A methionine on one of the target's helices lay at the centre of the binding site, where side chains from two helices of a 91-residue minibinder converged on it. The target was a protein annotated as RNA signal recognition particle 4.5S RNA. All structures and binding effects described here were computed, and none was measured.

Target sequence: MDKYIDGFLLCVPKANLETYKKMATHAEGIWREHGALDYREGVADDIDGEGFASFSAAAGAREGEVVVFAWILYPSKEARNSINAKVMSDPRLAEMCCEGVFDVKRMCWGGFATLVGN

Starting binder sequence: NEDAGLTEEEKEEIEEEIKEKLEEMSEEEVQEAVDEEKEERIRNLLQALLLAVKKSGSKMLFKMVIGYMRRSGNLRKVLRIVRRAHKKHHN

Here is the predicted structure of the unmutated complex.
Amino acid sequence: MDKYIDGFLLCVPKANLETYKKMATHAEGIWREHGALDYREGVADDIDGEGFASFSAAAGAREGEVVVFAWILYPSKEARNSINAKVMSDPRLAEMCCEGVFDVKRMCWGGFATLVGN
Amino acid sequence: NEDAGLTEEEKEEIEEEIKEKLEEMSEEEVQEAVDEEKEERIRNLLQALLLAVKKSGSKMLFKMVIGYMRRSGNLRKVLRIVRRAHKKHHN
């Protein structure tokens, strides 16, 4: 059975990165509890190298922001749909306040079928 | 798929109406609609909307729930439920 991936690309103001990390850590616990196999969030460190397309441009990054690239791994697409429904209805997510932490309108999110990897 | 044939504009209109009607309803009225829904996946979507719109105000959670509704073809079904619940108490 092929695993499934949610991918995220977003921009976080540098001043808000610590708050974002606390939110993401809380969300990680909730997703893992409901059955996600892996949860990772990476902050940009060595991106936009010469000769390649820009992650910063793709994310719509502005002055003073850092790019975050994140993913969640699931046992299957069916599991991903079920887990996301449970996570989104989990009252503990209501405890998260993301207002003003980052620009949600510029966040990319979508599902990816596994092309390569076990 | 009840959402087959919807244009992007029509989808946005449905999403806006869902948000508007939920904002006009009290938390208890939305909770009643959640409790009445028998289909687990739809009940979970309604619960997520309750959390996003009435409890947290999280734009991120709302956007994620809407995205899931679009991808699963549940926009019209959820709109119908929200319209019915809203009318019960406001019209």

Each trial made one edit to the working design, meaning the best binder so far, and was judged against it.

Following the introduction of proline in place of Leu51, the binder was predicted to hold the target less tightly. In helix 3, the leucine had rested against target Ser89, Pro91 and Ala94, whereas the variant could not be placed reliably. Proline probably gave up this nonpolar contact and disturbed the helix.

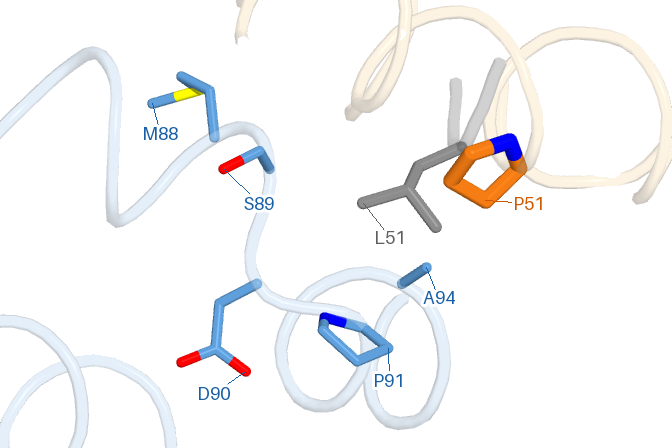
Proline in place of Leu51 near target Ser89, Pro91 and Ala94, with the old side chain gray, the new one orange and target residues blue. Throughout, dashed lines are the polar contacts of just the one model drawn; the text follows the consensus of the predictions, so the two can differ.

The variant with methionine in place of Val65 showed poorer predicted binding. This helix 4 valine had touched the target's central methionine, Met88. No dependable pose emerged for the variant, so crowding by the longer side chain was only a possible cause.

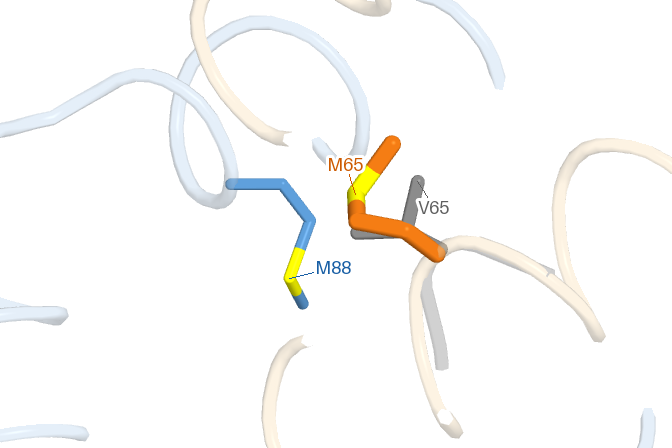
Methionine in place of Val65, beside target Met88.

With arginine in place of Met64, the binder lost predicted affinity. The methionine had reached from helix 4 to target Trp31 and Trp109. The variant's position was uncertain, but a charged group may have suited these aromatic rings less well than a flexible nonpolar chain.

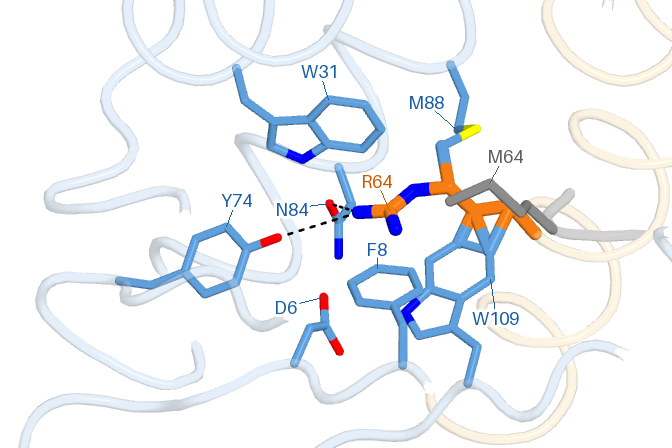
Arginine in place of Met64, among target residues including Trp31, Met88 and Trp109.

The binder with arginine in place of Tyr68 was expected to bind less avidly than the working design. The helix 4 tyrosine had lain against target Asn81 and Met88, and the variant yielded no trustworthy complex. Loss of the broad ring was a plausible cause.

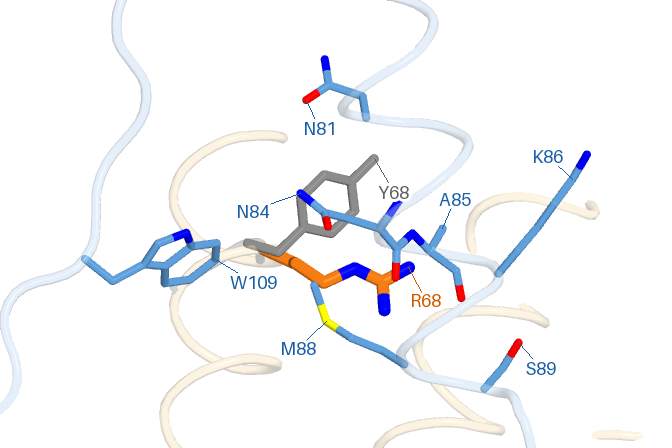
Arginine in place of Tyr68, overlaid on the earlier design's pose near target Asn81, Met88 and Trp109.

The computed verdict on glutamine in place of Met64 was reduced binding. Again the variant lacked a reliable pose. Since neutral glutamine and charged arginine both fell short, the patch at target Trp31 and Trp109 appeared to prefer a nonpolar partner. The starting sequence remained the working design.

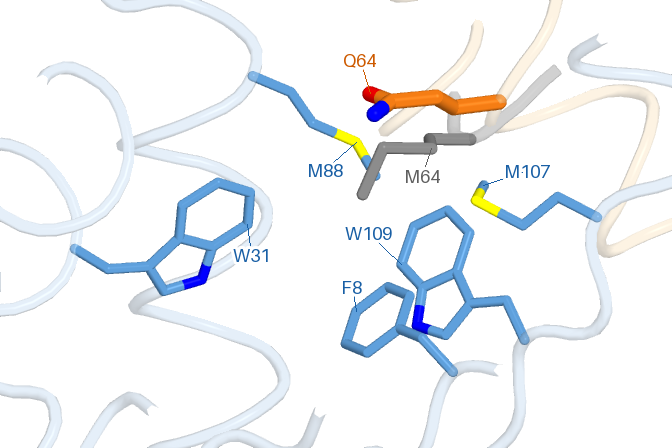
Glutamine in place of Met64, with target Phe8, Trp31, Met88, Met107 and Trp109.

With glutamine in place of Arg71, the binder was predicted to hold the target far more tightly. The helix 4 arginine had hydrogen-bonded to the backbone of target Trp109 but sat near the like-charged target Arg80. Glutamine kept that bond and added one to Arg80, probably turning repulsion into attraction. Elsewhere, binder Met60 gained contact with target Met23, and binder Met64 left Trp109. The edit was carried forward.

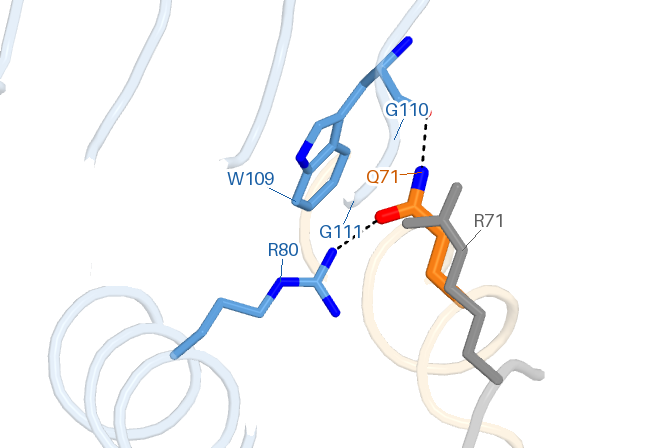
Glutamine in place of Arg71, with target Arg80, Trp109, Gly110 and Gly111.

The variant with arginine in place of Glu40 showed much poorer predicted binding. The glutamate, in helix 3, had only grazed target Lys86. The variant could not be positioned with confidence, although repulsion between two positive side chains was a reasonable explanation.

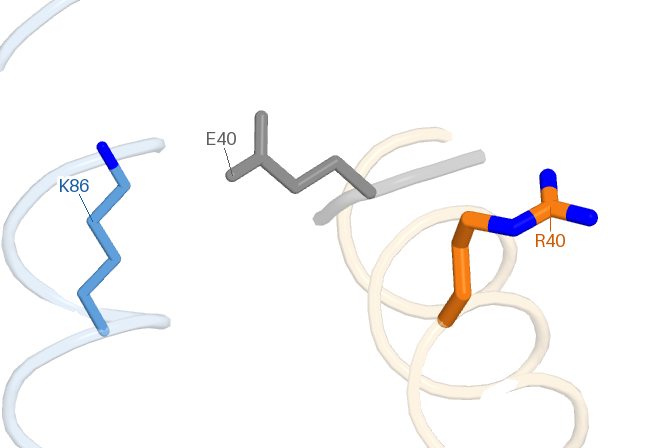
Arginine in place of Glu40, overlaid on the earlier design's pose beside target Lys86.

With glutamate in place of Lys63, the binder gained a large amount of predicted affinity. Both side chains lay against target Val104 and Lys105 from helix 4. No salt bridge appeared, but reversing the charge next to Lys105 probably improved the electrostatics. Binder Gln71 also met target Gly110, while binder Leu51 parted from target Pro91. This edit joined the working design.

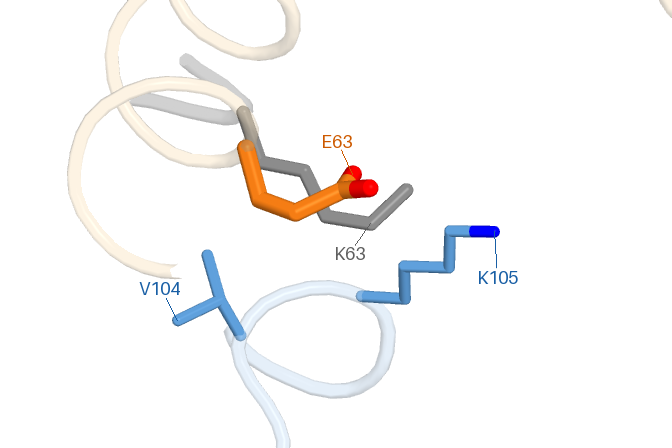
Glutamate in place of Lys63, beside target Val104 and Lys105.

The binder with phenylalanine in place of Glu63 was expected to bind far less avidly than the working design. Glutamate had touched target Val104 and Lys105, whereas the ring found no stable partner. Binder Arg41, Met64 and Gln71 also lost contacts, suggesting a disturbance beyond the removal of a helpful charge.

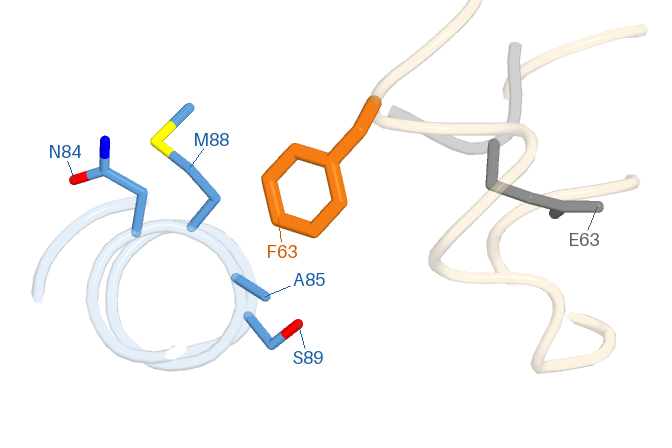
Phenylalanine in place of Glu63, with the old binder overlaid on the new pose near target Asn84, Ala85, Met88 and Ser89.

The computed verdict on tryptophan in place of Glu40 was reduced binding. Despite its size, tryptophan merely brushed target Lys86, as glutamate had. Binder Leu51 regained target Pro91, but binder Gln47 lost target Ser89. Removing the negative charge near the lysine may have accounted for the decline.

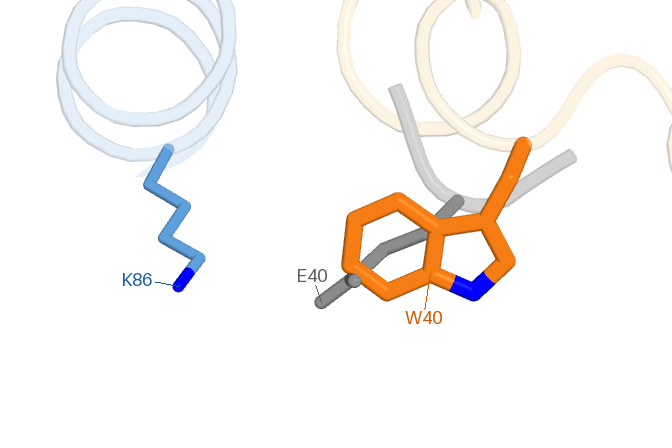
Tryptophan in place of Glu40, beside target Lys86.

Following the introduction of leucine in place of Met60, the binder was predicted to hold the target less tightly. The helix 4 methionine had nestled among target Met23, Cys97, Cys98 and Phe102. Leucine exchanged Cys98 for target Val104 and preserved a backbone hydrogen bond to target Glu99. Such similar contacts did not clearly explain the loss, though the unbranched chain may have fitted better.

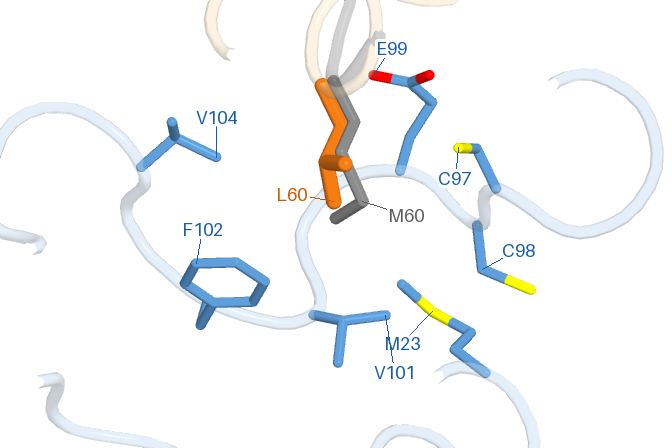
Leucine in place of Met60, among target Met23, Cys97, Cys98, Glu99, Phe102 and Val104.

The variant with tyrosine in place of Ala48 showed much poorer predicted binding. The helix 3 alanine had sat against target Met88 and Ser89. Tyrosine touched target Ala85 and Met88, but binder Asn44 and Leu45 lost Ala85, and binder Arg41 lost target Asn81. The bulky ring probably wedged the helices apart.

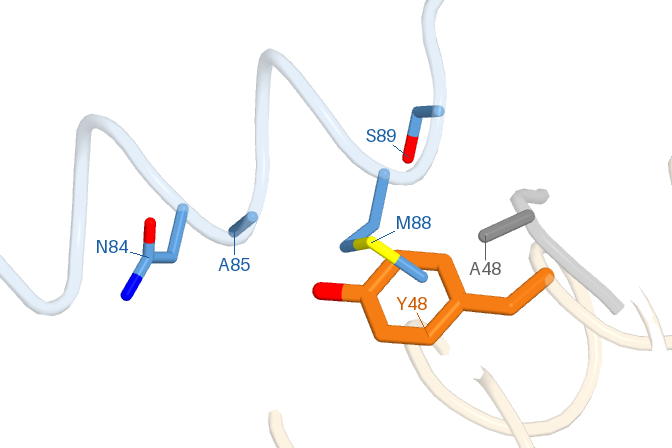
Tyrosine in place of Ala48, with target Asn84, Ala85, Met88 and Ser89.

With aspartate in place of Glu40, the binder roughly kept its predicted affinity, and the working design retained glutamate. The shorter side chain made no persistent target contact, giving up the marginal one with target Lys86. The two acids thus ranked above tryptophan and far above arginine, suggesting that charge mattered more here than direct contact.

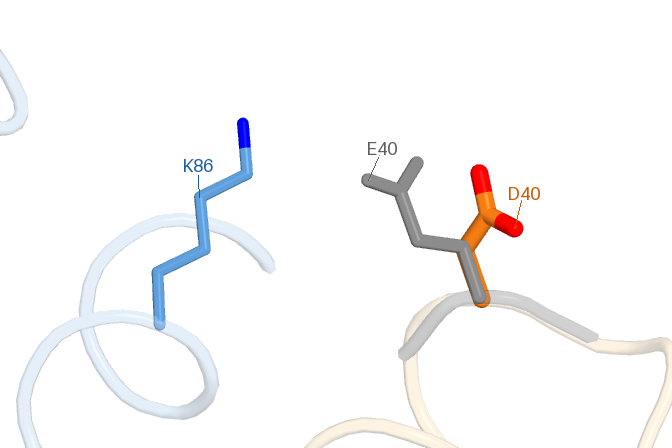
Aspartate in place of Glu40, near target Lys86.

The binder with methionine in place of Tyr68 was expected to bind less avidly than the working design. Tyrosine had hydrogen-bonded to target Asn81 and covered target Asn84, Met88 and Trp109, of which methionine reached only Met88. Binder Arg41, Leu45 and Val65 lost contacts too, although Leu51 and Gln71 regained some. As with arginine, a flexible chain seemed a poor substitute for the ring.

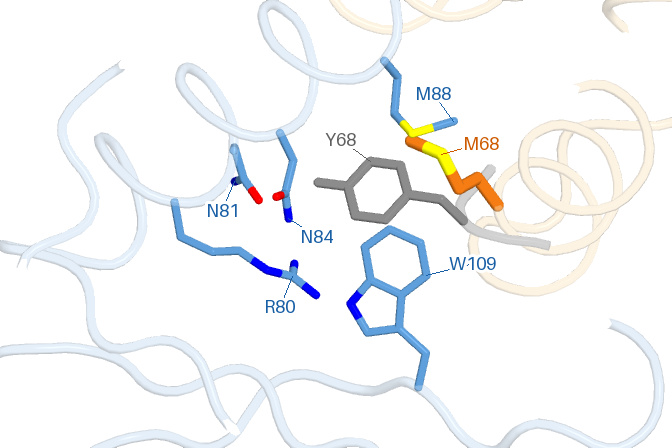
Methionine in place of Tyr68, with target Arg80, Asn81, Asn84, Met88 and Trp109.

The computed verdict on valine in place of Arg41 was improved binding. Both residues touched target Asn81 from helix 3. Binder Glu40 now formed a salt bridge with target Lys86, while binder Tyr68 lost its hydrogen bond to Asn81. The bridge, along with less positive charge facing this target helix, may have outweighed that loss. The edit was kept.

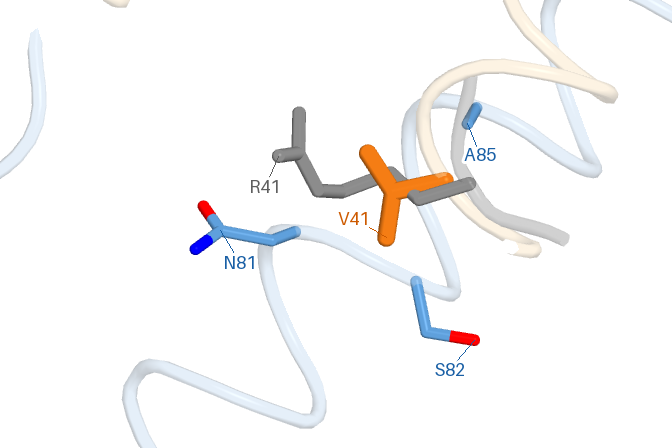
Valine in place of Arg41, with target Asn81, Ser82 and Ala85.

With valine in place of Asn44, the binder was predicted to hold the target far less tightly. This helix 3 position still touched target Ala85, but the salt bridge from binder Glu40 disappeared. Binder Leu45 and Ala48 also lost target Ala85 and Ser89, respectively. Valine branches close to the backbone and may have altered how the helix sat.

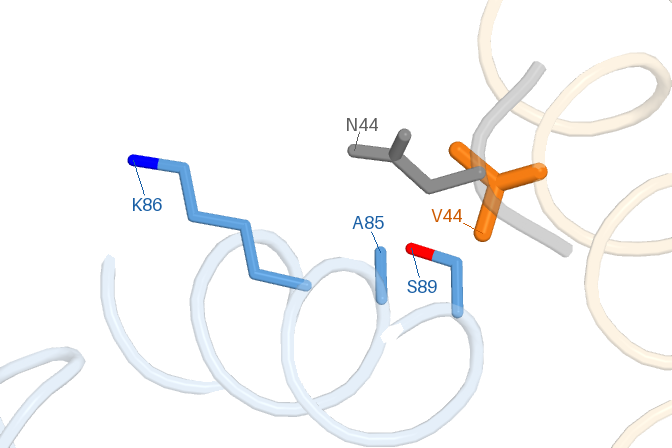
Valine in place of Asn44, with target Ala85, Lys86 and Ser89.

With tryptophan in place of Gln71, the binder suffered a large loss of predicted affinity. By this stage the glutamine only skimmed the target. Tryptophan pressed against target Arg80, Trp109 and Gly110 and bonded to the Trp109 backbone, yet binder Tyr68 lost Arg80 and binder Leu45 lost target Ala85. The added local contact apparently came at the expense of the wider fit.

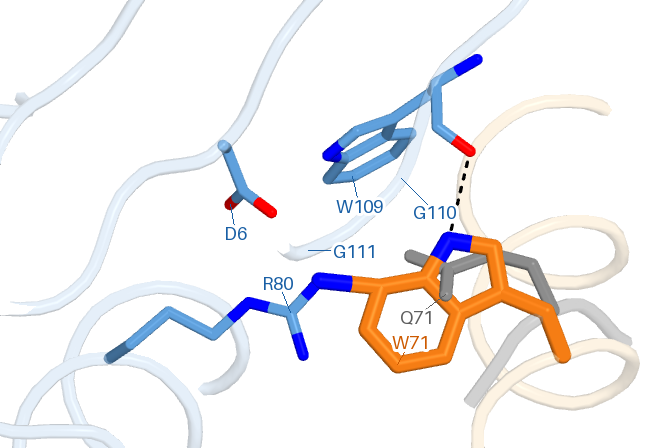
Tryptophan in place of Gln71, with target Asp6, Arg80, Trp109, Gly110 and Gly111.

The binder with threonine in place of Asn44 was expected to bind far less avidly than the working design. Threonine kept target Ala85 and also touched target Lys86, whose salt bridge to binder Glu40 was lost. Binder Tyr68 recovered its bond to target Asn81, but binder Met64 left target Val104. Threonine and valine both branch at the beta carbon and both cost the bridge, which pointed to shape more than polarity.

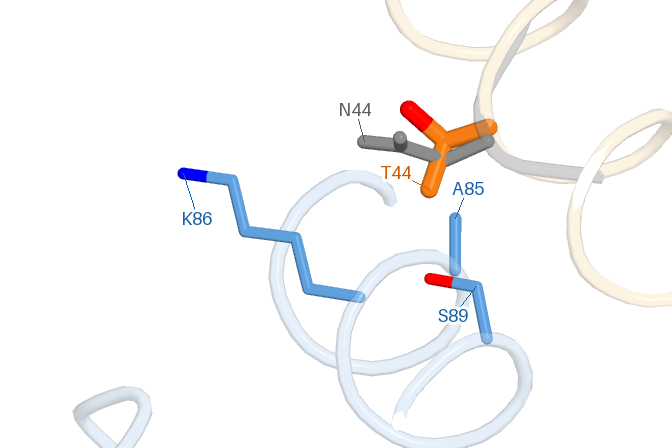
Threonine in place of Asn44, with target Ala85, Lys86 and Ser89.

The best design overall carried valine in place of Arg41, glutamate in place of Lys63 and glutamine in place of Arg71. It was predicted to bind far better than the start, and its interface was modelled with confidence.

Final binder sequence: NEDAGLTEEEKEEIEEEIKEKLEEMSEEEVQEAVDEEKEEVIRNLLQALLLAVKKSGSKMLFEMVIGYMRQSGNLRKVLRIVRRAHKKHHN

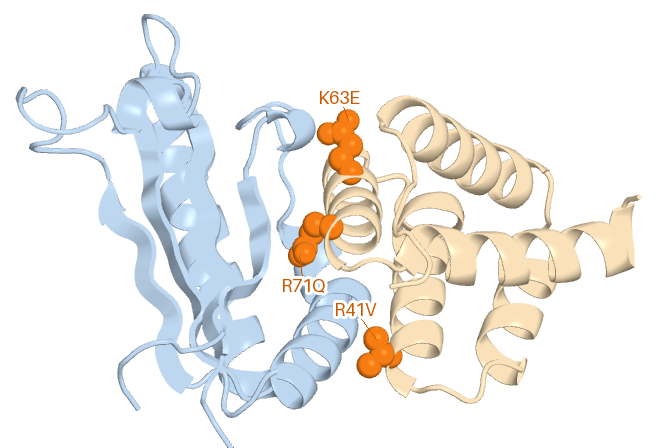
The final complex, with the target pale blue, the binder pale orange and side chains that differ from the start as orange spheres.

The predictions favored a largely nonpolar interface built from binder helices 3 and 4. Target Met88 was best served by a small Ala48, a compact Val65 and an aromatic Tyr68. Binder Leu51 covered target Ser89, Pro91 and Ala94, while the flexible binder Met60 and Met64 lay around target Val104, with Met60 extending to target Met23, Cys97 and Phe102. At the rim, the preferred binder residues were an acid at 40 near target Lys86, glutamate at 63 near target Lys105, neutral valine at 41 and glutamine at 71, and asparagine at 44.

The predictions argued against positive charge at binder positions 40, 41, 63 and 71, large rings at 40, 48, 63 and 71, and beta-branched residues at 44. They also disfavored proline at 51, leucine at 60, polar side chains at 64, a longer chain at 65 and removal of the ring at 68.